# Fitting a minibinder to a lipocalin-like protein

A surface that mixes aromatic rings and aliphatic side chains with charged residues and exposed backbone poses a double problem. A binder has to cover the greasy patches closely without burying polar groups that then lack a partner. Here that surface belonged to a lipocalin-like domain-containing protein from Eubacteriales, and the binder was a helical miniprotein of 75 residues.

Target sequence: MNHTYFLEPLTWVAEGTYYDDSGNTYPLCGEVKIERNAAIWTLQGYLEVQFDKPVRFTNNYTITQESPCTLRWESYNPALGTLRGTFELFGDAIMSHYTSTDGVYSGAETLLQKSAETYENTGVSFQNGRRLSAWTATLRAKRS

Starting binder: MSIEEDLKERLRKAGMTQVSPEAIKEMLEVIESDVDIDEFIDLVQKAAERIGIPVFLFFPLLKILRDLHRKYRRQ

All structures and changes in binding described here were predicted by computer, and none was measured.

In the starting model, the binder's fourth helix lay against largely hydrophobic target strands, its third helix ran alongside target residues 53 to 56, and the loop after its first helix met target residues 79 to 81. Each variant was compared with the baseline, the best design up to that point. Substitutions always refer to the binder.

## S2T and G52N

Binder S2, near the N-terminus, made no lasting contact. G52, in the loop before the fourth helix, only grazed target N77 and P78. The variant was predicted to bind far better, and both substitutions entered the baseline.

T2 stayed clear of the target, but N52 rested against target T58 and hydrogen-bonded to its backbone. Binder V55 also gained a backbone hydrogen bond to target Y18. The new amide, able to satisfy exposed strand backbone, was the likelier contributor, though it was not tested alone.

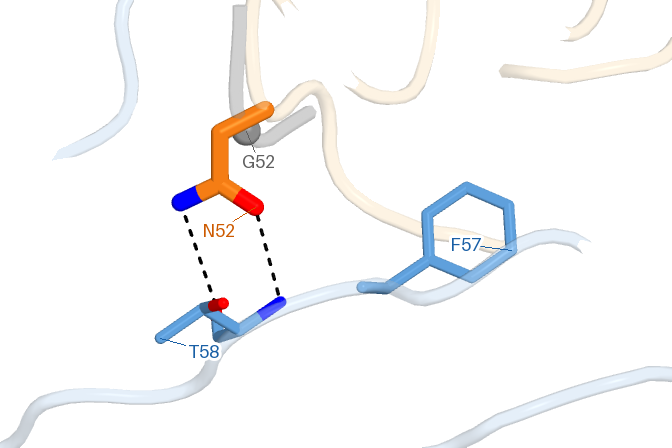
G52N beside target F57 and T58, with the old side chain gray, the new one orange and target residues blue. In every panel, a dashed line is a polar contact in that particular model; a bond that most other predictions lack is treated as absent in the text.

## P54A and F56S

Binder P54, just before the fourth helix, lay against target N77. Within that helix, F56 nestled among target L80, Y98, Y105, S125 and L132. This pair gave a poorer predicted binder.

A54 made only glancing contacts. S56 hydrogen-bonded to target Y105 and still reached L132, but lost its other neighbors. New hydrogen bonds elsewhere, including binder T17 to target D102, apparently could not repay the lost hydrophobic burial.

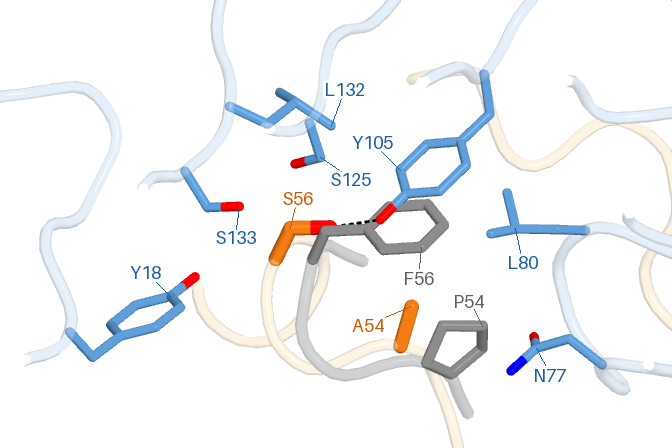
F56S and P54A, with target residues including N77, L80, Y105 and L132.

## Q18K and F58M

Binder loop residue Q18 touched target L80 and G81 and shared a backbone hydrogen bond with A79. F58, in the fourth helix, leaned on target F51. The variant was far inferior by the score.

Its placement on the target was too uncertain to read contacts from. An added charge beside a leucine or the loss of an aromatic ring could have been responsible.

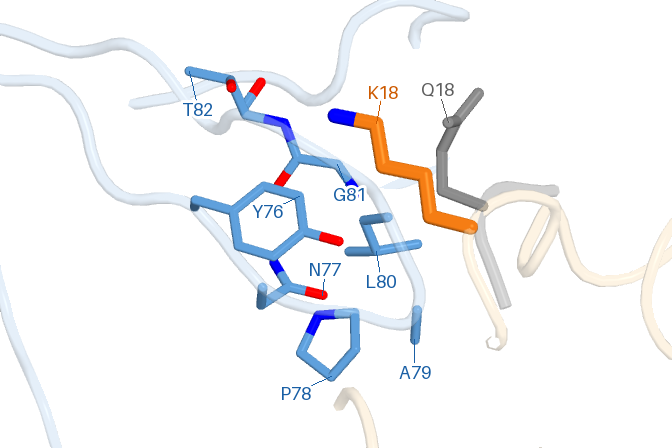
Q18K, overlaid on the earlier design's pose, beside target residues 76 to 82.

## A14I and F58E

The backbone of binder A14, in the first helix, hydrogen-bonded to target Y105, while binder F58 again began against target F51. Predicted binding was far worse.

No reliable complex emerged. Glutamate would be a poor partner for a phenyl ring, and branched isoleucine might have crowded the helix, but these remained guesses.

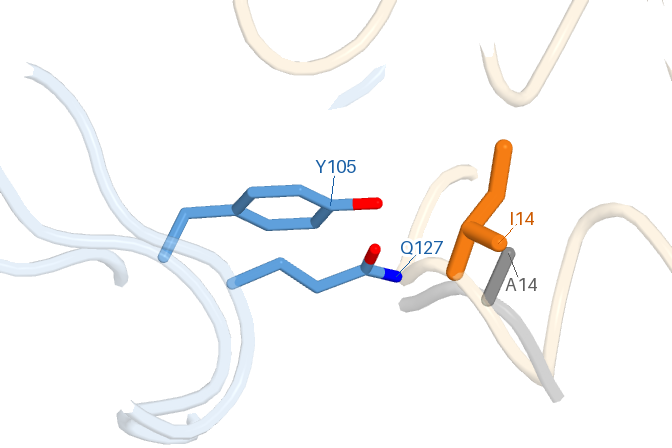
A14I, overlaid on the earlier design's pose, near target Y105 and Q127.

## N52F and F59L

Binder N52 held its hydrogen bond to the target T58 backbone, and F59, in the fourth helix, spanned target D20, Y26 and F51. Replacing both produced a far poorer predicted binder.

F52 touched target T58 and P78 and made a backbone hydrogen bond to N77, but its ring could not replace the amide's bond. L59 reached only target F51. Binder Q18 and V55 also lost their backbone hydrogen bonds, suggesting that the damage spread across the interface.

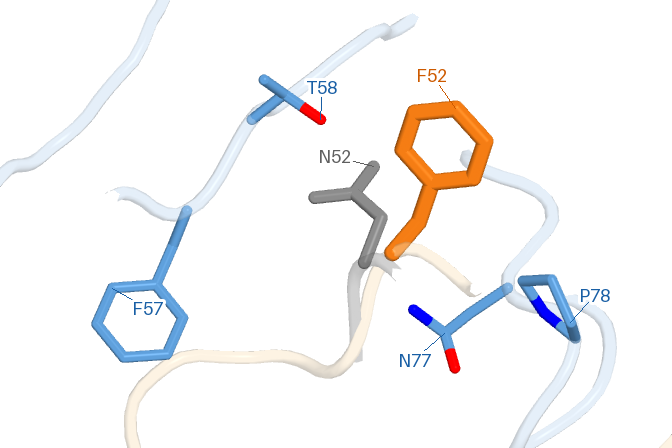
N52F among target F57, T58, N77 and P78.

## M16Y and I51M

Binder M16, in the loop after the first helix, rested on target A79, and I51, in the third helix, on P78. The variant was predicted to bind far worse.

The model could not settle on an arrangement, so contacts offered no explanation. Both substitutions changed side-chain shape next to the same target loop.

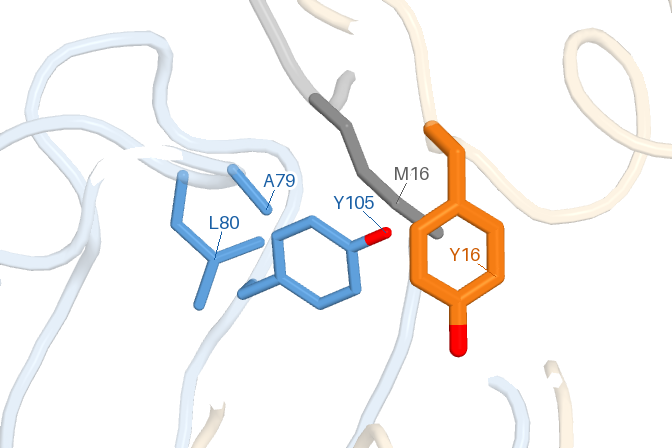
M16Y near target A79, L80 and Y105.

## Q45K and F56I

Binder Q45, in the third helix, lay against target V55, and binder F56 occupied its pocket between target L80 and L132. By the score, this variant was inferior.

K45 kept its contact and added a hydrogen bond to the target F51 backbone. I56 retained target Y105, S125 and L132 but lost L80 and Y98. Hydrophobicity alone seemed insufficient here, perhaps because the pocket needed the reach of a ring.

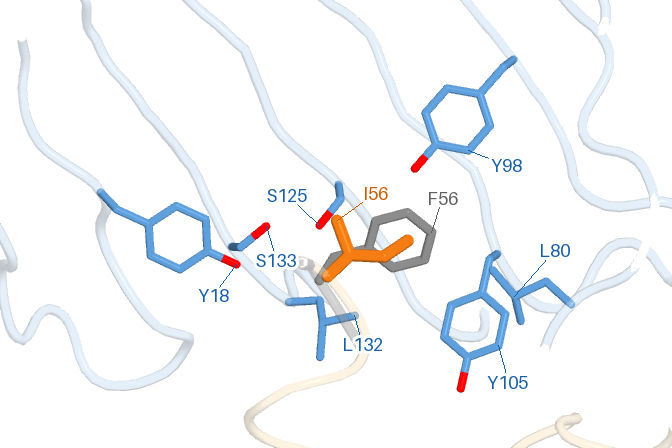
F56I amid target residues including L80, Y98, Y105 and L132.

## V19F and D67E

Binder loop residue V19 only brushed target P78 and A79, and D67, farther along the fourth helix, had no persistent partner on the target. The result was a far better predicted binder, and the baseline took on both substitutions.

F19 settled against target P78 and A79 and formed a backbone-to-backbone hydrogen bond with P78, while E67 remained uninvolved. Aromatic rings pair well with proline, so the closer fit at position 19 plausibly drove the gain, although the two changes were never separated.

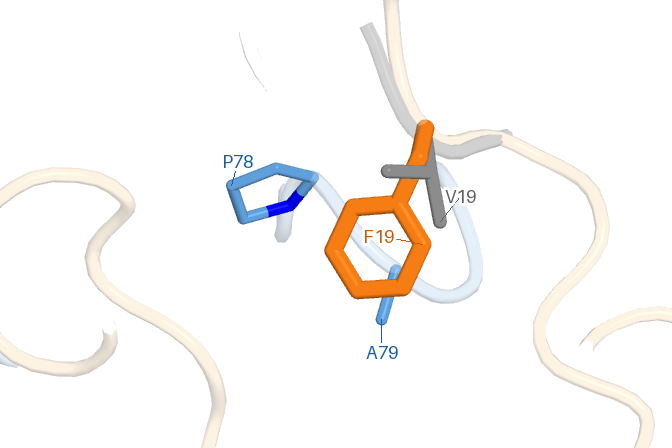
V19F beside target P78 and A79.

## D42Q and I51R

In the third helix, binder D42 formed a salt bridge with target K53, and binder I51 covered target P78. The variant was predicted to bind worse.

Neutral Q42 still touched the lysine but could not pair with its charge, and R51 scarcely reached the proline. Either loss could have accounted for the decline.

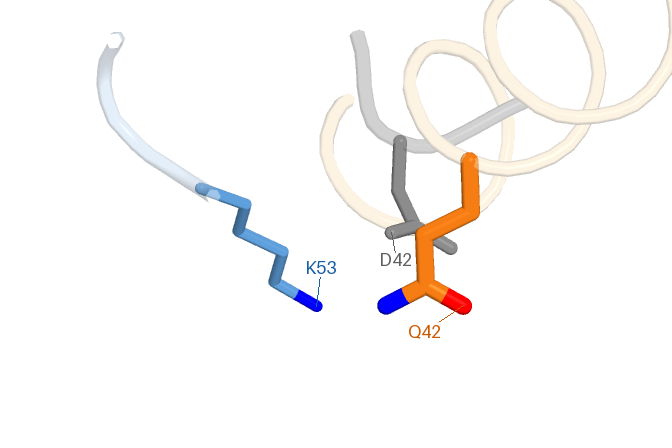
D42Q next to target K53.

## Q45N and F56Q

Binder Q45 now hydrogen-bonded to the target K53 backbone and touched target V55. Binder F56 contacted target L80, Y105, S125 and L132. The score placed this variant far below the baseline.

The shorter N45 lost its hydrogen bond. Q56 gained one to target Y98 but gave up L80 and Y105, and binder M16 and P60 lost their contacts. As with serine, a polar bond appeared to be poor compensation for the ring.

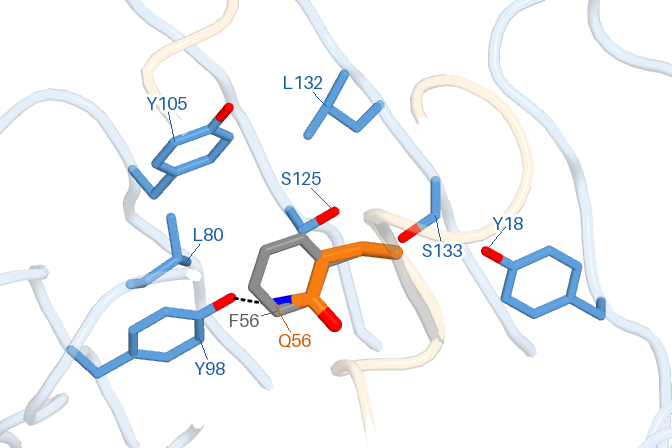
F56Q with target residues including L80, Y98, Y105 and L132.

## F19Y and I53M

Binder F19 lay over target P78 and A79, whereas I53, in the loop before the fourth helix, was only in fleeting contact with target F57. Predicted binding became far worse.

No dependable binding geometry was found. Both substitutions looked conservative, and there were no contacts to show whether the added hydroxyl or the methionine was at fault.

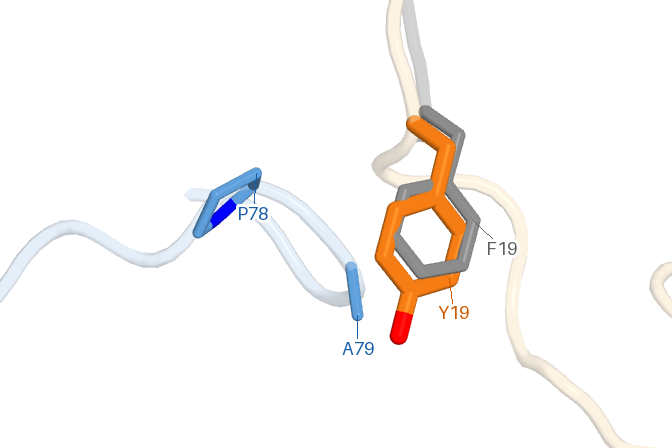
F19Y, overlaid on the earlier design's pose, beside target P78 and A79.

## I51Y and L57K

Binder I51 touched target P78, and L57, in the fourth helix, sat against target L80 and Y105. This was a far poorer predicted binder.

Its position on the target was unresolved. Burying a lysine charge where leucine had been would probably be costly, though the bulkier tyrosine might also have interfered.

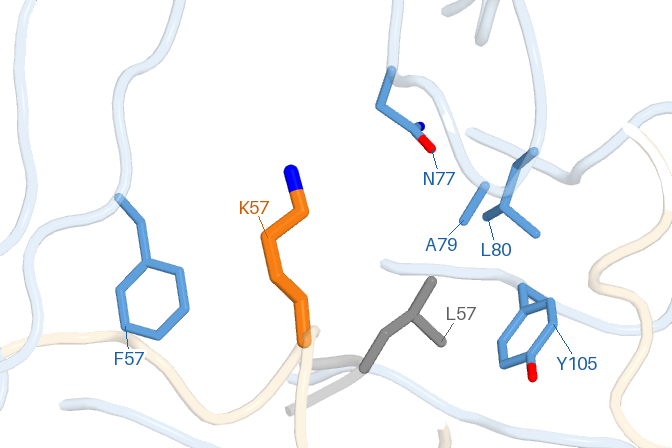
L57K, overlaid on the earlier design's pose, near target residues including L80 and Y105.

## E49Y and N52F

Binder E49, in the third helix, touched target V55 and hydrogen-bonded to the backbone of R56. Binder N52 bonded to the target T58 backbone. The double substitution proved far inferior by the score.

The predicted complex was unreliable. Both replaced residues had made hydrogen bonds along one target strand, which the large rings may have disrupted.

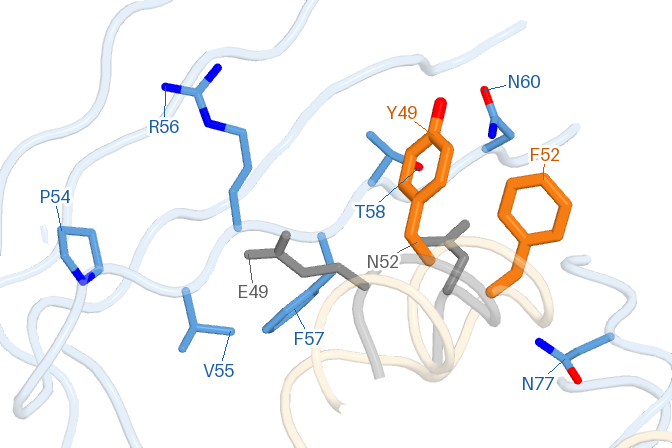
N52F and E49Y beside target residues including V55, R56, F57 and T58.

## I53M and F59M

Binder I53 skimmed target F57, while binder F59 reached target D20, Y26 and F51. With methionine at both positions, the design was predicted to bind far worse.

M53 remained marginal, and M59, like leucine before it, kept only target F51, which suggested that a broad ring was needed to span this patch. I53M had now appeared in two far poorer variants, however, so it may have shared the blame.

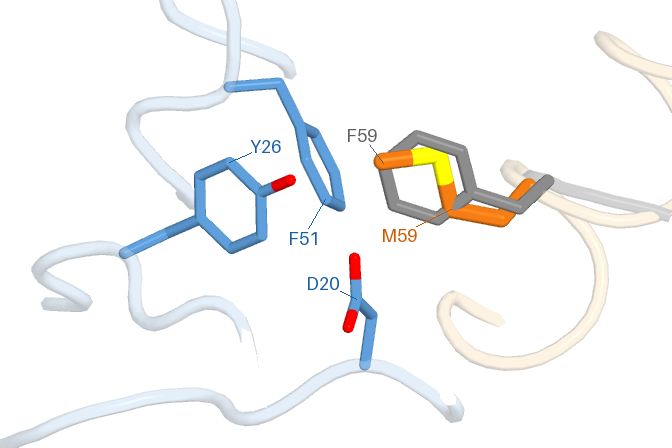
F59M facing target D20, Y26 and F51.

## E49K and F56S

Binder E49 lay along target V55 and R56, and binder F56 filled its largely hydrophobic pocket. A far poorer predicted binder resulted.

The docking was too doubtful to interpret. The decline matched every other replacement of F56, and lysine might also have been repelled by target R56.

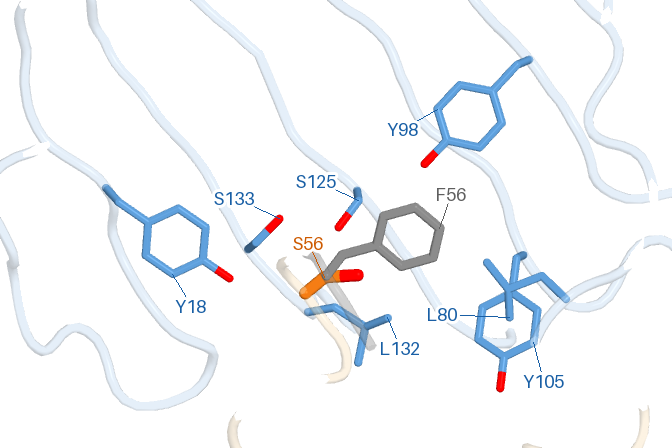
F56S with target residues including L80, Y98, Y105 and L132.

## F19W and E49K

Binder F19 covered target P78 and A79, and binder E49 held its bond to the target R56 backbone. The variant was predicted to bind worse.

W19 preserved the contacts of phenylalanine, including the backbone hydrogen bond, whereas K49 no longer engaged the target. That pointed toward position 49, without clearing the larger ring.

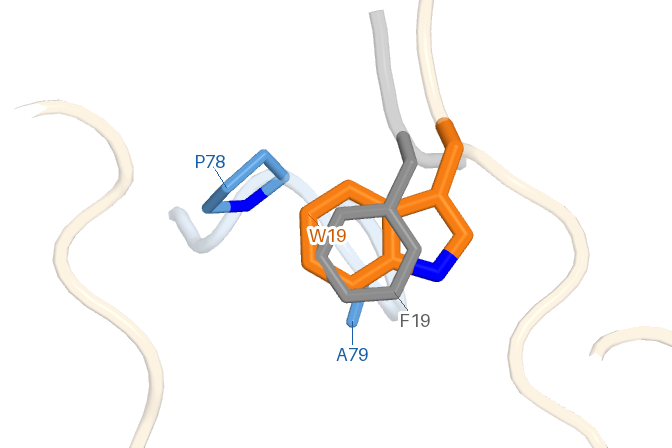
F19W beside target P78 and A79.

## Q18N and F58Y

Binder Q18 touched target A79, L80 and G81, with a backbone hydrogen bond to A79. Binder F58 lay against target F51 and F57. The variant was superior by the score, and both substitutions were carried forward.

N18 kept the backbone bond and added hydrogen bonds to target Y76 and the P78 backbone. Y58 retained both aromatic neighbors, though binder M16 slipped off target A79. The shorter amide probably suited this loop better, but the tyrosine may have helped too.

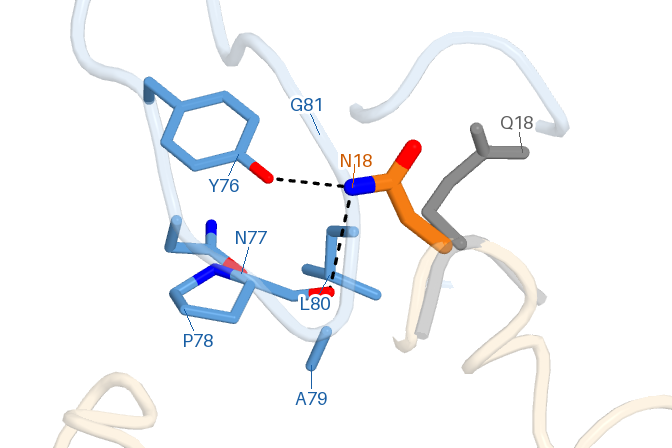
Q18N beside target Y76, N77, P78, A79, L80 and G81.

## The resulting design

The best design combined S2T, Q18N, V19F, G52N, F58Y and D67E. It was predicted to bind far better than the start, with a confidently modelled interface.

Final binder: MTIEEDLKERLRKAGMTNFSPEAIKEMLEVIESDVDIDEFIDLVQKAAERINIPVFLYFPLLKILRELHRKYRRQ

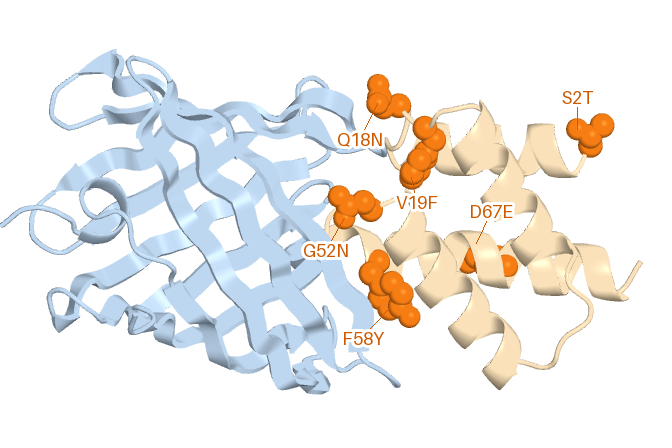
The final complex, with the target pale blue, the binder pale orange and side chains that differ from the start as orange spheres.

## What this target wants

The predictions favored a hydrophobic, ring-rich fourth helix. Binder V55 met target Y18, L47 and F57, while binder F56 and L57 covered target L80 and Y105, with F56 extending to Y98, S125 and L132. Binder position 58 suited phenylalanine or tyrosine against target F51 and F57, and position 59 suited phenylalanine across target D20, Y26 and F51.

Around this core, the predictions favored short amides and close fits: binder N18 bonding to target Y76 and the P78 backbone, N52 bonding to target T58, and F19 and I51 against target P78. Binder D42 supplied an acid for target K53, while Q45 and E49 flanked target V55.

Variants fared worse in the predictions when they removed a ring at binder position 56, 58 or 59, put phenylalanine at 52 or methionine at 53, or introduced positive charge at 18, 45, 49, 51 or 57. Because substitutions always came in pairs, these preferences were inferences, best supported where a pattern recurred, as it did for F56.